Tuning a minibinder against a WXG100 family protein

The target is a WXG100 family type VII secretion target from Bacillota.

Target sequence: MSFYIKVDHSKFDATASEIESYITKFKKNMSSADKEVTSLRSSWDGNDYNQFQNQWQKVSGADSTSQQMIKSLENYAKFLRYSSSQYKEAQTKAVNKANSL

Starting binder: DLIEILREIFDSRIDLGIKLFFDEGYEEDEEEDEDLEEFIEVLEELFSMLAEELEDPDFDPDDVVKALDFLEEATKYAIKVIKKAKEKKKEHQ

Predicted structure:
Amino acid sequence: MSFYIKVDHSKFDATASEIESYITKFKKNMSSADKEVTSLRSSWDGNDYNQFQNQWQKVSGADSTSQQMIKSLENYAKFLRYSSSQYKEAQTKAVNKANSL
Amino acid sequence: DLIEILREIFDSRIDLGIKLFFDEGYEEDEEEDEDLEEFIEVLEELFSMLAEELEDPDFDPDDVVKALDFLEEATKYAIKVIKKAKEKKKEHQ
Repeated sequence: MSFYIKVDHSKFDATASEIESYITKFKKNMSSADKEVTSLRSSWDGNDYNQFQNQWQKVSGADSTSQQMIKSLENYAKFLRYSSSQYKEAQTKAVNKANSL
Repeated sequence: DLIEILREIFDSRIDLGIKLFFDEGYEEDEEEDEDLEEFIEVLEELFSMLAEELEDPDFDPDDVVKALDFLEEATKYAIKVIKKAKEKKKEHQ
């Protein structure tokens, strides 16, 4: 086998945990940004603010890019954890087979 | 490649956020309404690009973490720009 390890599966759980932590922080940051955008209404012209808020909804609202990114990050973290568990399962099976000899 | 794309798109707007927050000189952007809208467009693009790249994850997981570190800083600067715009508009009332 000309195998060389380009991907270290042993750190996938740690990386997934870091990504999950960022998802939590990102949700808080977006909630804070939502509050700030909402409070701009009290200081901004009505029509100009409405145009800005419509633009902001593309970033933070339902079906927005931030929601798309959160979903993609959640799926990626699940992918890393699944890959790690499959690697660990294969390693466990190899150890069990060796012990039964 | 993912990190390079995100860094390049946002670098042109992080400099503006730094100037607004740290007040490093006379090059304050007097057209802050346009800059605020431009920051929002940058955020929309960054979020969309990362979402698309993660649909086919053919890259080192460490590169994703590095991009998220960068994105977190970009998001914090965008929040600060929004807050500063609110304060300036409040003063104009």

Every gain, loss and unchanged result below, like every structure, is a computational estimate rather than a measurement.

1. Q: What happens when the starting binder takes A to V at position 51 and T to Q at position 75? A: Predicted binding is weaker, so the starting design remains the current lead. V51 still touches target Q68 and M69 but loses alanine's backbone hydrogen bond to S72. Where the binder's T75 rested against target N29, glutamine hydrogen bonds to N29 and the backbone of F26. New hydrogen bonds need not repay the cost of taking a polar group out of water, though either replacement could be responsible.

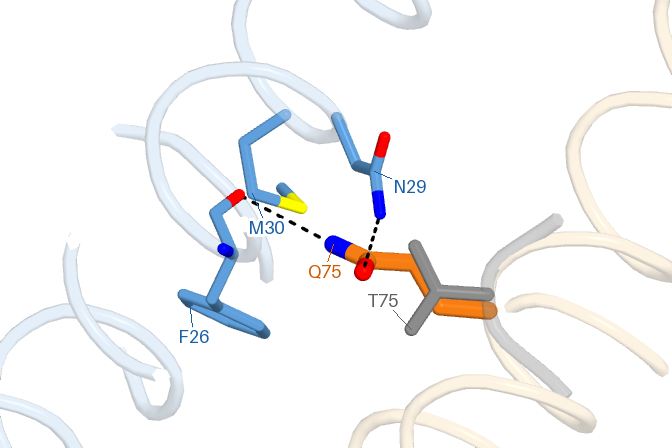
T to Q at binder position 75, with the old side chain gray, the new one orange, and target F26, N29 and M30 blue. Each close-up shows one of several predicted models, with close polar atoms joined by dashes; the text follows the consensus of the predictions, so the two can differ.

2. Q: How does the binder fare with P to E at position 57 and L to F at position 68? A: This mutant suffers a large predicted loss. The binder's loop residue P57 lay against target Y76, whereas glutamate finds no lasting partner. In binder helix 3, F68 keeps leucine's contacts with target I19 and Y22 but gives up L73. A loop loosened by losing proline, or a ring that fits poorly, could explain the result.

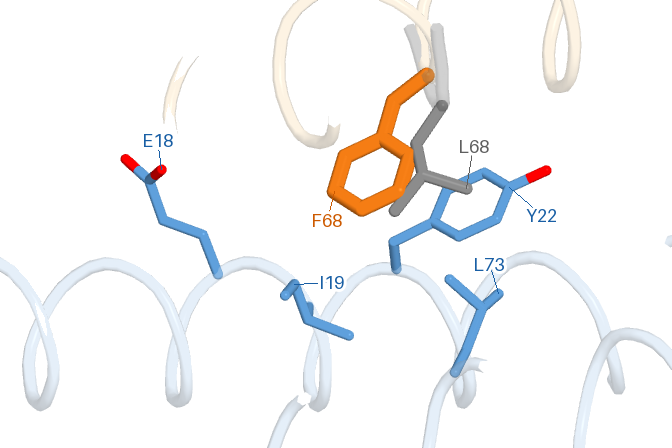
L to F at binder position 68, beside target E18, I19, Y22 and L73.

3. Q: What about L to S at position 43 with P to Q at position 61? A: The pair is predicted to be very harmful, and the mutant cannot be placed reliably on the target. In the current lead, L43 only grazes target W56 and V59, while the binder's P61 sits against target F12 and L80. Polar replacements may weaken these greasy patches or the binder's own fold, but there are no dependable new contacts to check.

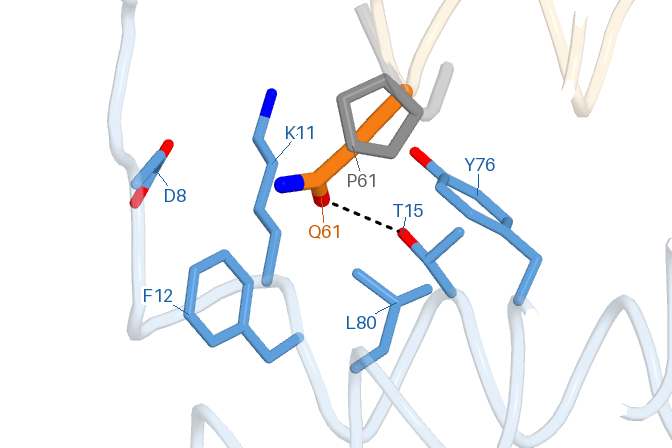
P to Q at binder position 61, with target D8, K11, F12, T15, Y76 and L80.

4. Q: What follows from L to S at position 36 and L to F at position 50? A: A predicted loss follows. The binder's L36 touched both W44 and F52 on the target, and the smaller serine reaches only F52. Binder F50 keeps target M69 and adds L73. The lost cover on the tryptophan may outweigh that addition, although neither replacement is tested alone.

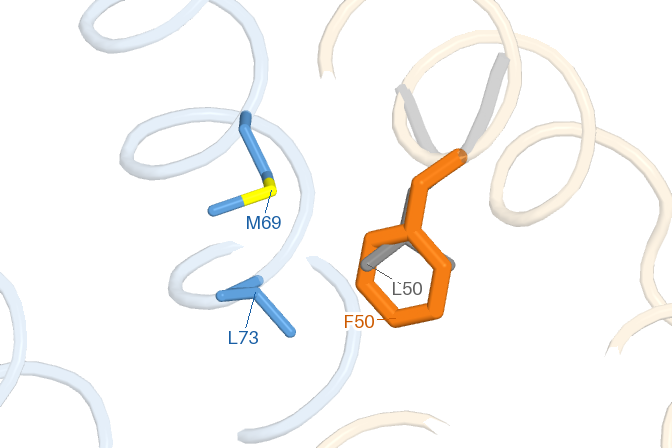
L to F at binder position 50, near target M69 and L73.

5. Q: How do L to M at position 54 and E to L at position 72 play out? A: They are predicted to be harmless, and the current lead stays. Binder M54 holds on to target S72 and Y76 but drops L73. Binder L72 gives up glutamate's salt bridge to target K25 and instead lies against Y22, K25 and F26. Nonpolar contact may be standing in for the charge pair.

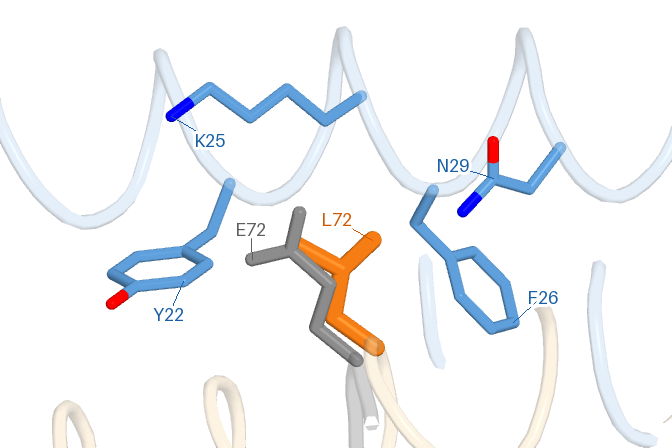
E to L at binder position 72, among target Y22, K25, F26 and N29.

6. Q: What is the effect of L to F at position 36 with P to Q at position 57? A: Predicted binding is much weaker. Like serine before it, binder F36 keeps target F52 and loses W44, which suggests that shape matters here as well as greasiness. Binder Q57 meets target F79 in place of Y76. Both mutants lacking this proline fare badly, but each carries another replacement.

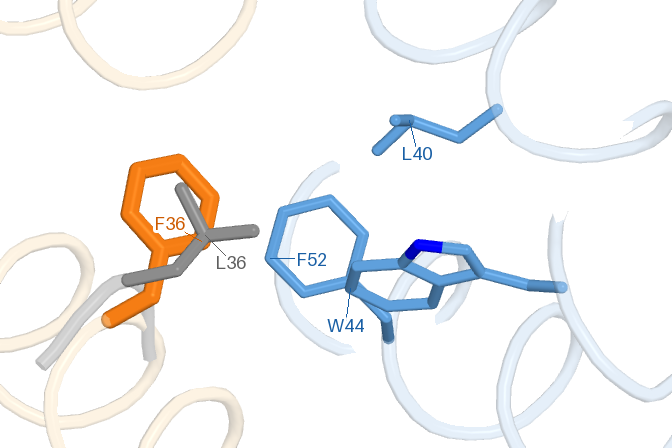
L to F at binder position 36, with target L40, W44 and F52.

7. Q: What comes of L to D at position 36 and L to D at position 68? A: The predicted loss is large, and no trustworthy bound arrangement emerges. The binder's L36 had covered target W44 and F52, and its L68 had nestled among target I19, Y22 and L73. Aspartate is short, charged and costly to bury, so it probably suits these nonpolar surfaces poorly.

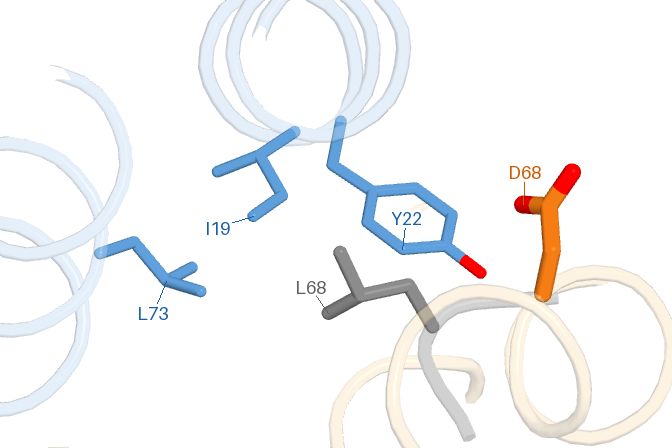
L to D at binder position 68, with target I19, Y22 and L73.

8. Q: And E to Q at position 37 with L to Q at position 68? A: Predicted binding is about the same, and the mutant is set aside. Binder Q37 settles against target Q55, which glutamate only brushed. Binder Q68 retains leucine's contacts with target I19, Y22 and L73. Being uncharged and flexible, glutamine may fit this site in a way that aspartate and phenylalanine cannot.

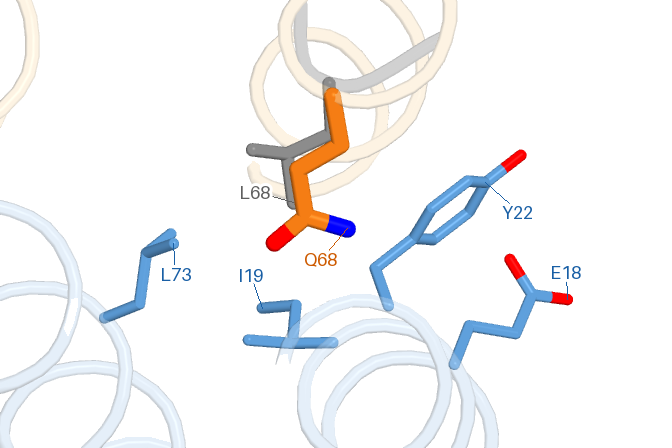
L to Q at binder position 68, beside target E18, I19, Y22 and L73.

9. Q: What do L to S at position 20 and A to F at position 78 do? A: They bring a predicted gain, and this mutant becomes the current lead. Position 20, in binder helix 1, has no lasting contact with the target before or after. The binder's A78 had none either, but F78 reaches from helix 3 to target A33, V37 and W56. An aromatic ring filling unused nonpolar space is the likeliest explanation, though a contribution from the serine cannot be excluded.

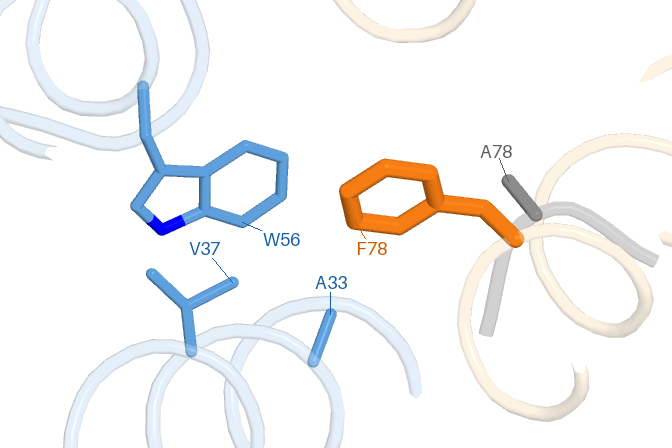
A to F at binder position 78, with target A33, V37 and W56.

10. Q: How does the current lead respond to I to Y at position 40 and L to A at position 54? A: Predicted binding becomes far weaker. Binder Y40 keeps isoleucine's contacts with target F52, Q55 and W56 and adds V59, while binder A54 still meets target S72, L73 and Y76. Those contacts do not explain the drop. Tyrosine may crowd its site, or alanine may cover the same partners too thinly.

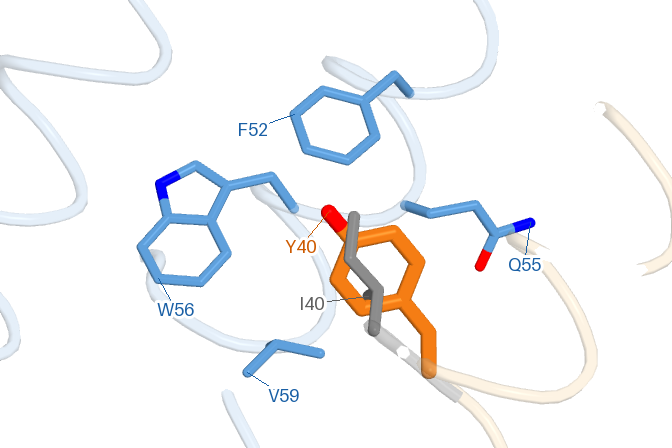
I to Y at binder position 40, among target F52, Q55, W56 and V59.

11. Q: What results from T to V at position 75 with K to E at position 76? A: The pair is predicted to be harmless and is not carried forward. The binder's T75 only skims target F26, N29 and M30 in the current lead, and valine, with a methyl in place of the hydroxyl, sits more firmly against them. Binder position 76 makes only glancing contact with target N29 whichever charge it carries. Closer contact yields no net benefit in this pairing.

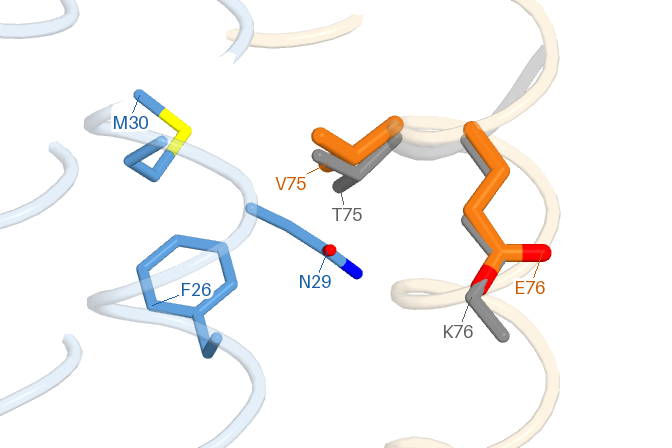
T to V at binder position 75 and K to E at position 76, near target F26, N29 and M30.

12. Q: What about L to I at position 2 and D to N at position 58? A: There is no clear predicted change, so the current lead stands. Neither position engages the target before or after. Nearby, target Y76 loses its contact with binder P57 and gains a backbone hydrogen bond from binder F59, suggesting that the proline's direct contact is dispensable.

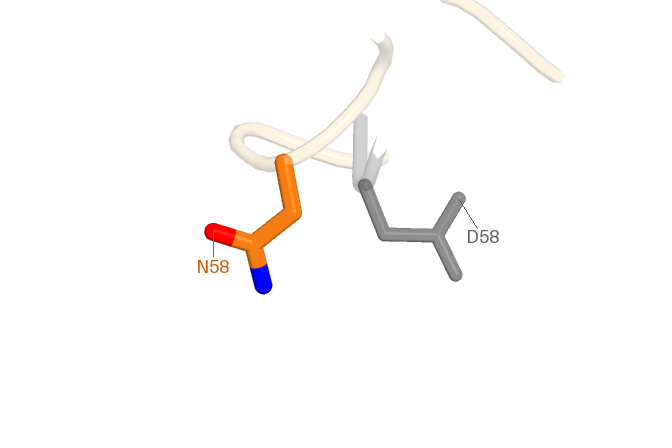
D to N at binder position 58, with no target residue close enough to draw.

13. Q: What happens with G to I at position 17 and T to V at position 75? A: Predicted binding is stronger, and this mutant takes over as the current lead. Binder V75 again rests against target F26, N29 and M30, while binder position 17 stays out of the interface. Because the same valine made no difference alongside E76, either I17 contributes or E76 masked a benefit. Replacing flexible glycine could steady helix 1, but the contacts cannot settle this.

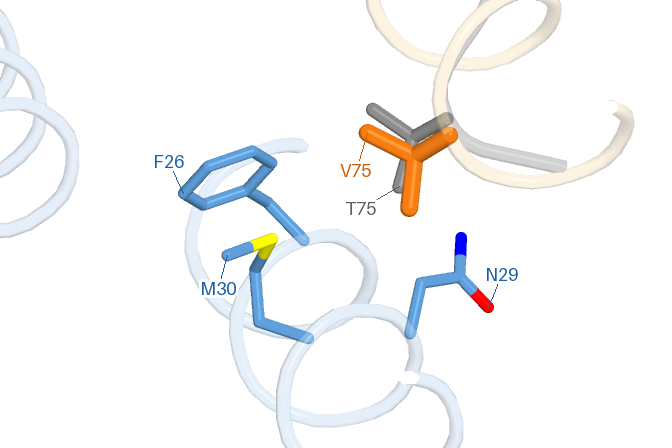
T to V at binder position 75, with target F26, N29 and M30.

14. Q: How do D to N at position 58 and I to T at position 79 fare? A: Predicted binding holds level, and neither replacement is kept. Binder position 58 still has no target partner. Binder T79 keeps isoleucine's contact with target A33 and exchanges N29 for E36. These partly polar surroundings may explain why a smaller, hydroxyl-bearing side chain is tolerated.

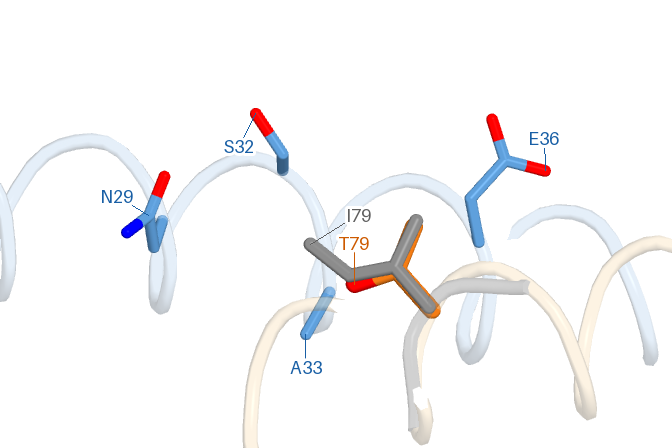
I to T at binder position 79, beside target N29, S32, A33 and E36.

15. Q: What is the effect of R to L at position 13 with E to K at position 24? A: The pair is predicted to be harmful. Neither binder position makes a lasting target contact in either form, so the interface offers no direct explanation. Removing one charge and reversing another might disturb interactions within the binder.

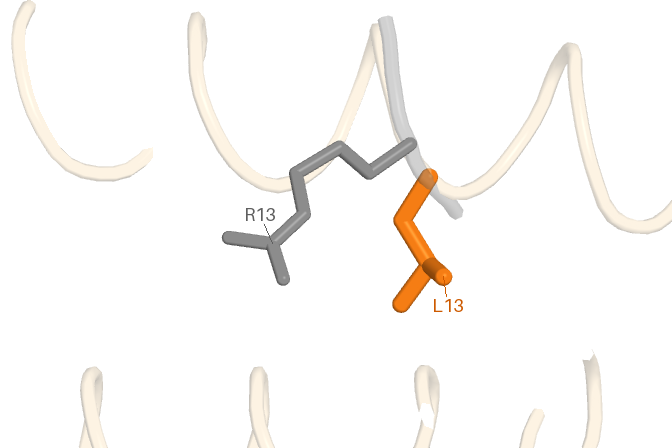
R to L at binder position 13, with no target residue near enough to show.

16. Q: What comes of L to I at position 2 and L to R at position 16? A: The prediction shows neither gain nor loss, and the current lead is retained. Both positions lie in binder helix 1 without engaging the target, and the interface contacts are unchanged. That may be why even a new charge is accommodated.

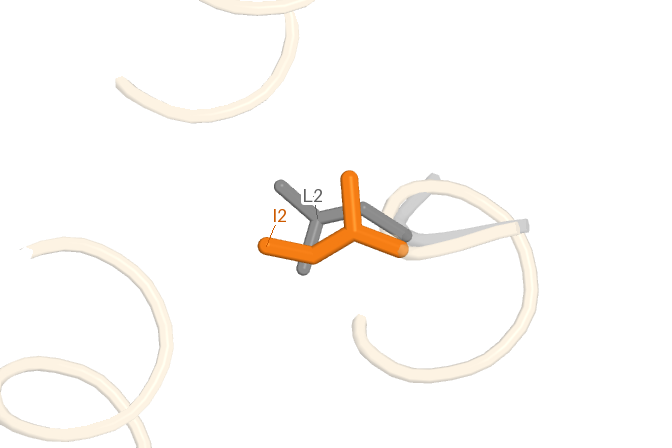
L to I at binder position 2, with no target residue in drawing range.

17. Q: What do I to Q at position 9 and D to N at position 58 do? A: They are predicted to be harmless, leaving the current lead in place. Neither the old nor the new side chains hold any contact with the target. Some contacts shift elsewhere, including a regained backbone hydrogen bond from binder A51 to target S72, with no evident net effect.

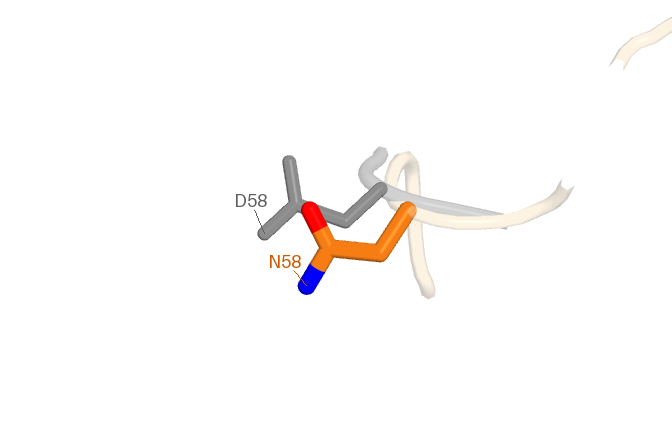
D to N at binder position 58, without any target residue close enough to appear.

The best design overall is mutant 13, with a confidently modelled interface and far stronger predicted binding than the start. It carries G to I at position 17, L to S at position 20, T to V at position 75 and A to F at position 78.

Final binder: DLIEILREIFDSRIDLIIKSFFDEGYEEDEEEDEDLEEFIEVLEELFSMLAEELEDPDFDPDDVVKALDFLEEAVKYFIKVIKKAKEKKKEHQ

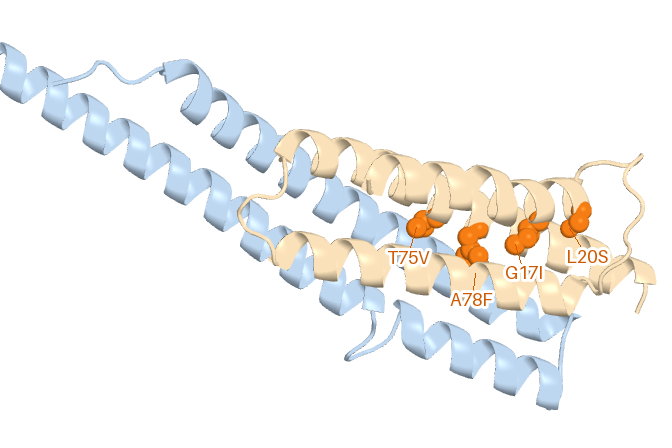
The final complex, with the target pale blue, the binder pale orange and the side chains that differ from the start as orange spheres.

For this target, the predictions favor a long, mostly nonpolar face built from binder helices 2 and 3. Helix 2 supplies L36 for target W44 and F52, I40 for target F52, Q55 and W56, and F47 for a broad patch including target F26, M30, V59 and M69. Leucine or methionine at binder position 54 covers target S72 and Y76. Helix 3 supplies P61 near target F12 and L80, leucine or glutamine at 68 for target I19, Y22 and L73, valine at 75 for target F26 and M30, and phenylalanine at 78 for target A33, V37 and W56. Binder I82 extends this face to target L40, while binder positions 72 and 79 accept either polar or nonpolar side chains.

The predictions disfavor aspartate at binder positions 36 and 68, serine at 36, phenylalanine at either, and the loss of proline at 57 or 61. They also disfavor tyrosine at 40 with alanine at 54, valine at 51 with glutamine at 75, and, away from the interface, leucine at 13 with lysine at 24. Since all the replacements come in pairs, these preferences are firmer for the combinations than for any single residue.